# Designing a minibinder against a CUB domain of human cubilin

Target, the cubilin CUB domain: CGGTFYMAEGIFNSPGYPDIYPPNVECVWNIVSSPGNRLQLSFISFQLEDSQDCSRDFVEIREGNATGHLVGRYCGNSFPLNYSSIVGHTLWVRFISDGSGSGTGFQATFMKI

Starting binder: SQPDLVRELLEKLGLGDQADEIIEEVERIAREKGQPPYSIEQVYDYLKDNGLADDYSKDELMAIFEEIFLANA

A model of the two together, with the target as the first chain:
Amino acid sequence: CGGTFYMAEGIFNSPGYPDIYPPNVECVWNIVSSPGNRLQLSFISFQLEDSQDCSRDFVEIREGNATGHLVGRYCGNSFPLNYSSIVGHTLWVRFISDGSGSGTGFQATFMKI
Amino acid sequence: SQPDLVRELLEKLGLGDQADEIIEEVERIAREKGQPPYSIEQVYDYLKDNGLADDYSKDELMAIFEEIFLANA
């Protein structure tokens, strides 16, 4: 799951979507568009096991890379389906599941603006 | 597009005649794993598994691909 994608638009999902996501996975999507582009990330579906401070199953979104500016960290099903984030030309997304949580995961779309 | 850039990579590696087959198979494997679109790492894994990337490390192939991307950006 995850990997490096040289794309300005697309759709990606948690593993197993729309079925229950597997336990104990870590996926990282590195989406790289041309310098000067701005990417808009939107969620079509989002349903993860809830936890305090999203400390168990979560999606983490950053600009650039793993040490880039944190856009947000999300779990449960409180992420609004019409919500979107605008980032630079590189989008970093990390999905983590632990051994006990479950949900259908997420489906996300991105495009340049 | 990513397939067009991958085709250019494969041409540089001397695999142009096989490029459409390789892309089609990588797309199929990604779909079977529920992971469309395919990643560049999946292209490397396919080439390595088929003895087509013996001269390159993953990092070397990724660097070539980034150079192609930037030239077409």

All structures and binding effects described here were predicted, and none was measured.

## Along the target's first strand

The first mutant combined S39Y, M62H and F65N. In the binder, S39 had rested on the target's G3 and F5, M62 on its T4, and F65 on its Y6. These replacements were predicted to be highly detrimental to binding. No reliable complex emerged. Tyrosine may have crowded the strand, and asparagine offered Y6 little hydrophobic surface.

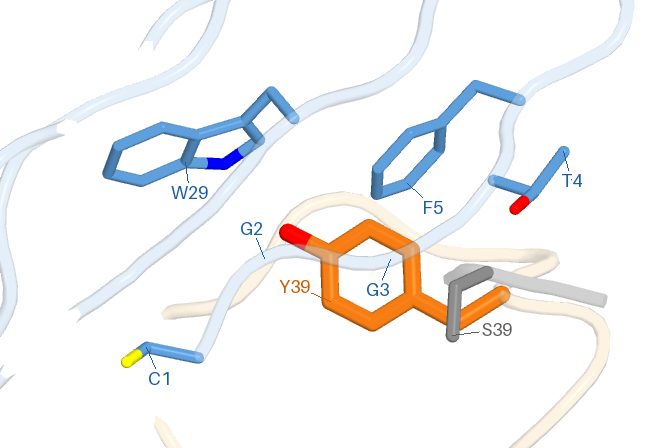
S39Y overlaid on the earlier pose near target G3, T4 and F5, with the old side chain gray, the new one orange and target residues blue. These views use one predicted model apiece and draw its polar contacts as dashes; the discussion ignores those that don't recur across predictions.

Q2M, E41I and F65Y came next. Binder Q2 had hydrogen-bonded to the backbone of target Y6 and touched M7. E41 had lain against target G3 and T4, bonding to T4's backbone and side chain, and F65 had met Y6. Upon these replacements, the modelled complex formed far less readily. Its pose was uncertain, plausibly because methionine and isoleucine could not reproduce the polar side chains' hydrogen bonds.

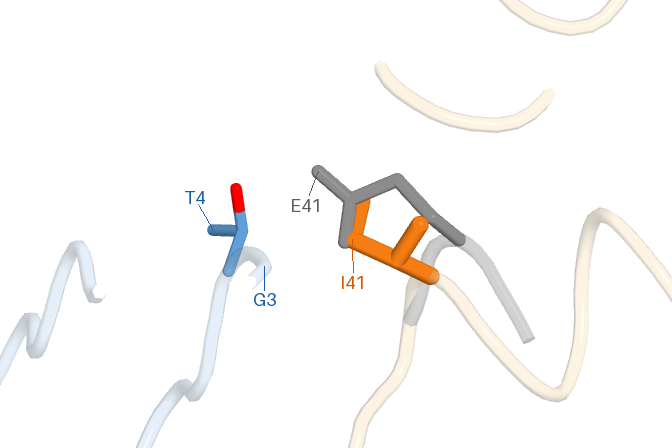
E41I overlaid on the earlier pose, beside target G3 and T4.

Pairing S39Y with E41L altered the binder residues facing target G3, T4 and F5. The result was a steep decline in predicted binding. Again no dependable pose appeared. Added bulk at 39, the missing carboxylate at 41, or both could have been responsible.

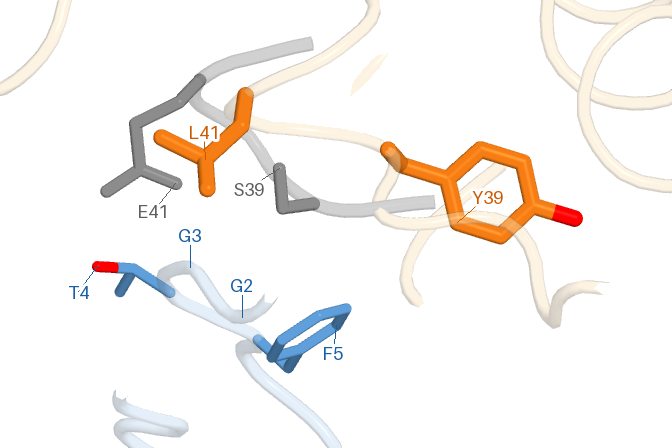
E41L and S39Y overlaid on the earlier pose, along target G2 to F5.

P37N, S39T and Y44F were tried together. Binder P37 had leaned on target F5 and M7, and S39 on G3 and F5, while Y44 had no lasting target contact. This set pushed predicted binding upward and became the best design so far.

N37 stayed against target M7 and hydrogen-bonded to the I11 backbone, which proline's side chain could not do. T39 kept serine's partners, and F44 remained off the interface. Binder G34 and Q35 gained hydrogen bonds with target N13, although M62 left T4. The loop's wider polar attachment probably helped, but no replacement was tested alone.

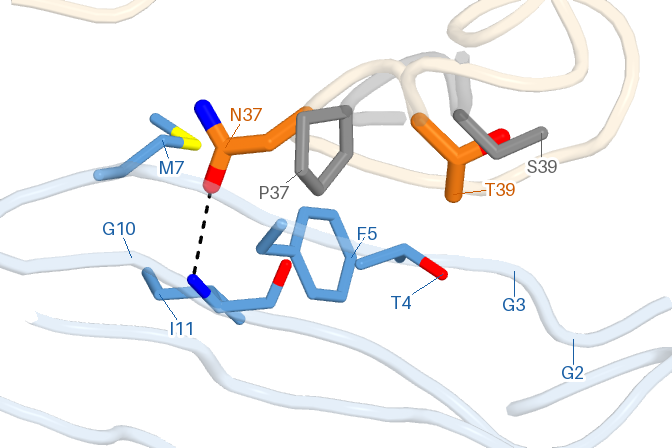
S39T and P37N near target G3, F5, M7 and I11.

## Around target Y6 and T4

Q2N and F65M changed the binder glutamine that bonded to the target's Y6 backbone and a phenylalanine that lay against Y6. Predicted affinity fell below that of the best design so far. M65 still met Y6, but N2 only grazed Y6 and M7, and binder Q35 lost its packing on target N13. Asparagine, one carbon shorter than glutamine, apparently could not reach far enough to keep the hydrogen bond.

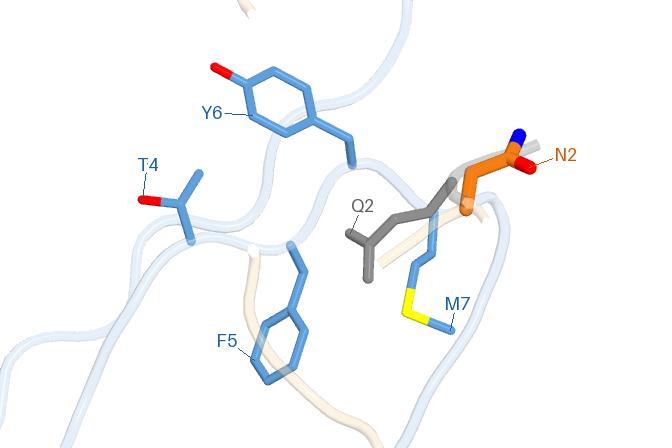
Q2N beside target Y6 and M7.

E41L returned with F65L, replacing the binder's hydrogen-bonding partner for target T4 and an aromatic neighbour of target Y6. The pair was predicted to harm binding severely. The mutant could not be placed reliably. Leucine lacked both glutamate's acceptor oxygens and phenylalanine's flat ring, and either loss might have mattered.

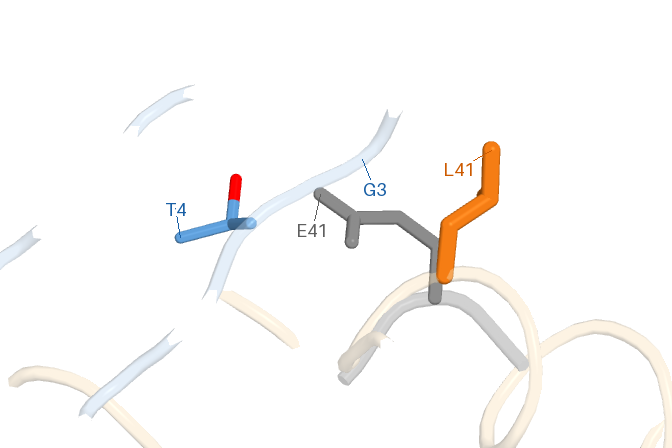
E41L next to target G3 and T4.

The next mutant carried E41T, E66K and F69H. Besides E41 at target T4, this involved binder E66, which only brushed Y6, and F69, which covered Y6, V32 and S33. With these replacements, the predicted complex formed much less readily. No trustworthy pose remained. Threonine was perhaps too short to bond as glutamate had, and histidine too polar for the patch under F69.

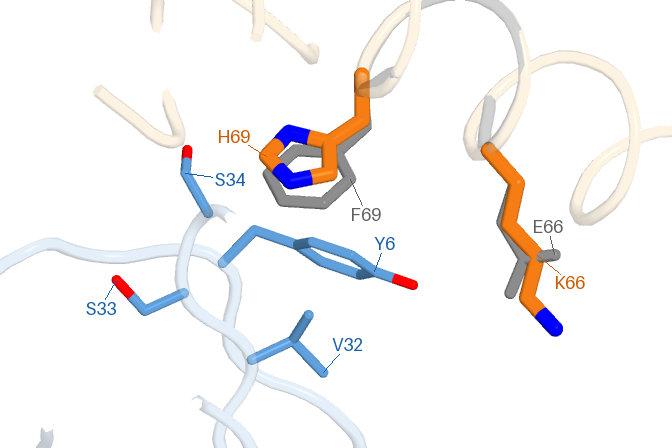
F69H and E66K overlaid on the earlier pose, near target Y6, V32, S33 and S34.

S1N and E41R replaced the binder's first residue, which hardly reached target Y6, and the glutamate at target G3 and T4. What followed was a large drop in computed binding. The pose was again unresolved. With S1 so peripheral, E41R was the likelier cause, since arginine donates hydrogen bonds where glutamate accepts them.

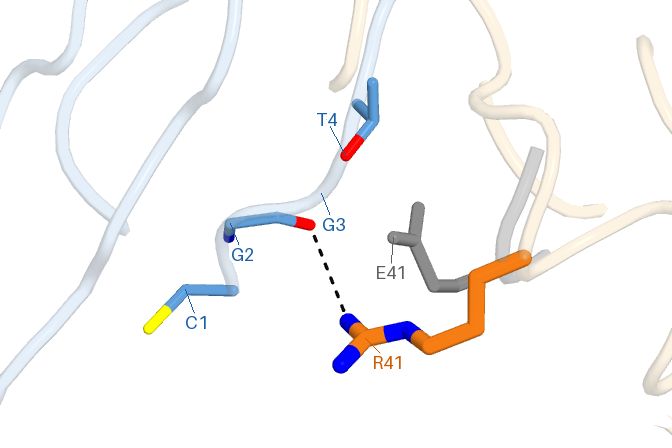
E41R beside target C1 to T4.

## The binder's helices and their margins

M62R and L70E both lay in the binder's fourth helix, where M62 now only skimmed target Y6 and L70 had no persistent target contact. They moved predicted binding upward, making this the best design so far. R62 just brushed target T4 and E70 stayed clear, so contacts did not explain the gain. Charged side chains may simply have suited these positions better than hydrophobic ones.

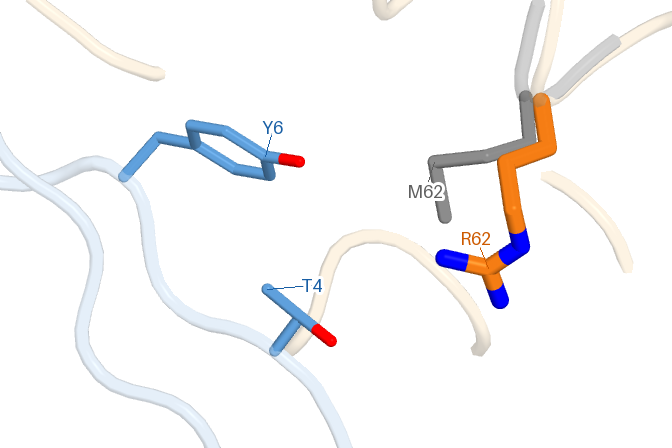
M62R near target T4 and Y6.

P3A, K33Q and E67D affected three binder helices, at positions with no regular target contact. Predicted affinity improved over the best design so far, and all three were carried forward. The new residues also stayed off the target, leaving the gain unexplained by contacts. Alanine might have steadied the first helix, next to Q2.

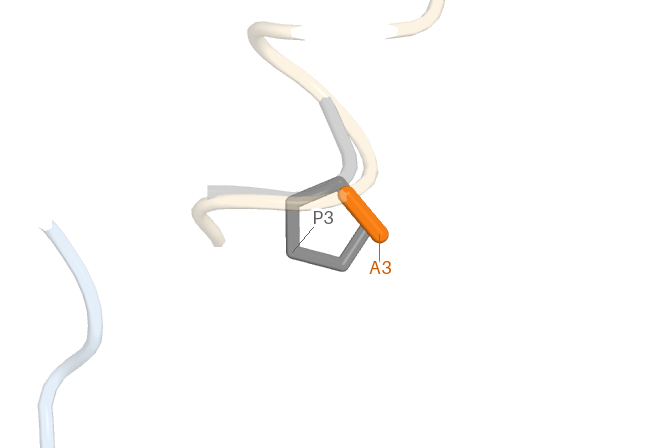
P3A, with no target residue close enough to be drawn.

G34E, I40V and E66P followed. The backbone of binder G34 had bonded to target N13, I40 had paired backbones with T4 while touching Y6, and E66 had grazed Y6. The combination was predicted to be strongly detrimental to binding. No credible pose was found. The loop may have needed glycine's flexibility, proline could have disrupted the fourth helix, and valine offered less packing surface.

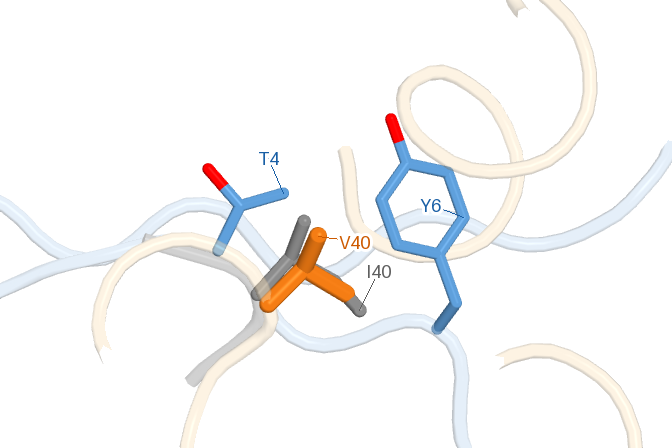
I40V overlaid on the earlier pose, beside target T4 and Y6.

Another mutant joined Q2E and F44I to the reversion E70L. Only binder Q2 had been in steady contact, touching target Y6 and M7 and bonding to the Y6 backbone. Upon these replacements, the modelled complex formed far less readily.

Yet E2 bonded to the backbones of target Y6 and M7, binder E66 gained a bond to Y6, and F69 reached S34. I44 stayed away, and L70 grazed target P35. These contacts did not account for the decline. Possible costs included burying a charge at 2, disturbing the binder's own packing at 44 and losing E70.

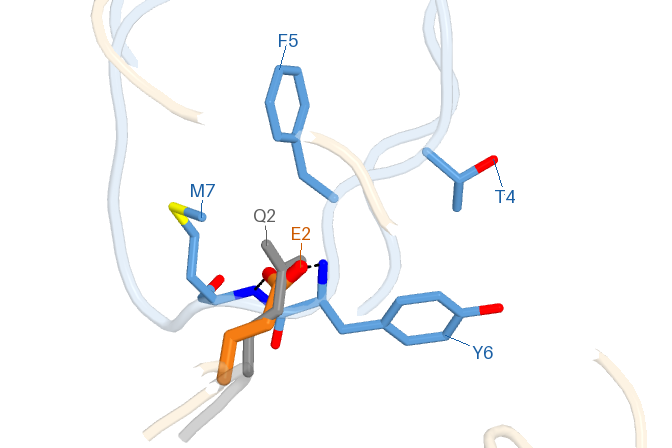
Q2E beside target Y6 and M7.

E24A, F44L and the reversion D67E changed binder residues that had no sustained contact with the target. They brought essentially no shift in predicted binding and were not kept. The new side chains also stayed outside the interface, which suggested some tolerance at these positions.

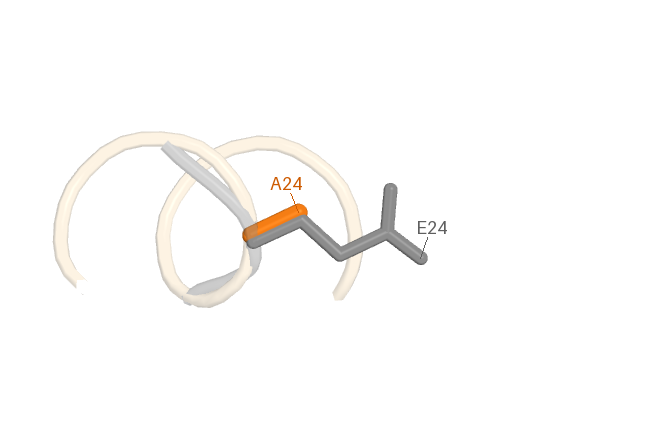
E24A, with no target residue near enough to appear.

## The binder's loop and the patch at target V32

Q2F, Y38K and F69K were combined. Binder Q2 had bonded to the target's Y6 backbone, Y38 had lightly touched F5 and M7, and F69 had covered Y6, V32 and S33. Together they drove predicted binding sharply downward. The complex had no reliable arrangement. Phenylalanine could not supply glutamine's hydrogen bond, and lysine probably suited the largely nonpolar patch poorly.

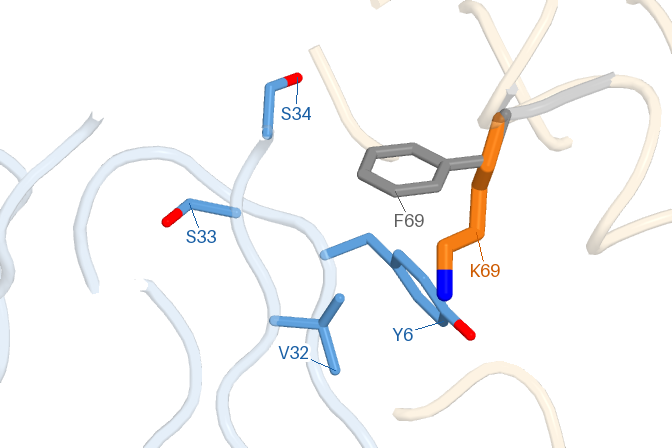
F69K overlaid on the earlier pose, near target Y6, V32, S33 and S34.

Q35I, I40V and F69Y altered the binder's contacts with target N13, with T4 and Y6, and with the patch around V32, respectively. Predicted affinity fell far below that of the best design so far.

V40 kept isoleucine's contacts, and Y69 stayed on target Y6 and V32 while bonding to the S33 backbone. However, I35 let go of the target, and binder G34 lost its bond to N13. New contacts from binder Q2 to the Y6 backbone, P36 to N13 and N37 to F5 evidently did not compensate. Losing the hydrogen bonds to N13 was a plausible cause.

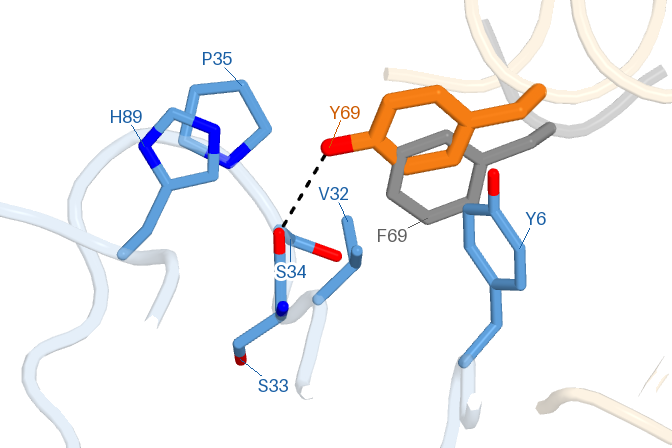
F69Y among target Y6, V32, S33, S34, P35 and H89.

Y38F, T39A and F69L each trimmed a binder side chain. Y38 had brushed target F5 and M7, T39 had rested on G3 and F5, and F69 had spanned Y6, V32 and S33. The set was predicted to be very detrimental to binding. F38 grazed only F5 and A39 kept its partners, while L69 reached Y6 alone. Reduced coverage of V32 and S33 likely contributed.

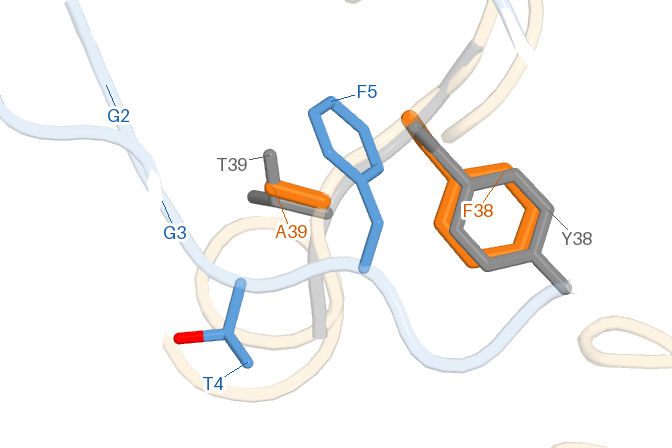
T39A and Y38F along target G2 to F5.

## What the target favored

The best design overall carried P3A, K33Q, P37N, S39T, Y44F, M62R, E67D and L70E. It had a confidently modelled interface and was predicted to bind far better than the starting binder.

Final binder: SQADLVRELLEKLGLGDQADEIIEEVERIAREQGQPNYTIEQVFDYLKDNGLADDYSKDELRAIFEDIFEANA

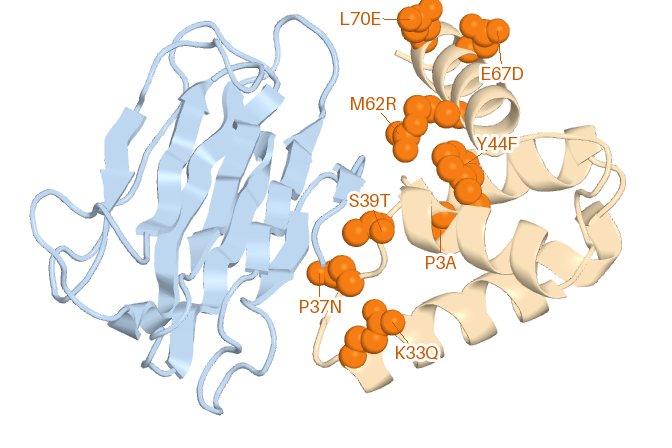
The whole final complex, with the target pale blue, the binder pale orange and side chains that differ from the start as orange spheres.

Because replacements always came in groups, the preferences at single positions remained inferences. Along the target's G3–F5 strand, the predictions favored a small side chain such as threonine at binder position 39, isoleucine at 40 with its backbone paired to T4, and glutamate at 41 to hydrogen-bond with T4. Around target Y6, they favored glutamine at 2 and phenylalanine at both 65 and 69, the latter extending to V32 and S33. Toward target I11 and N13, they favored a loop able to form hydrogen bonds through G34, Q35 and N37. Charged residues were acceptable at the peripheral positions 62 and 70.

The predictions argued against tyrosine at 39, against hydrophobic, shorter or positive substitutes for E41, and against giving up Q2, F65, F69 or the loop's hold on target N13. Extra contacts alone did not guarantee better predicted binding.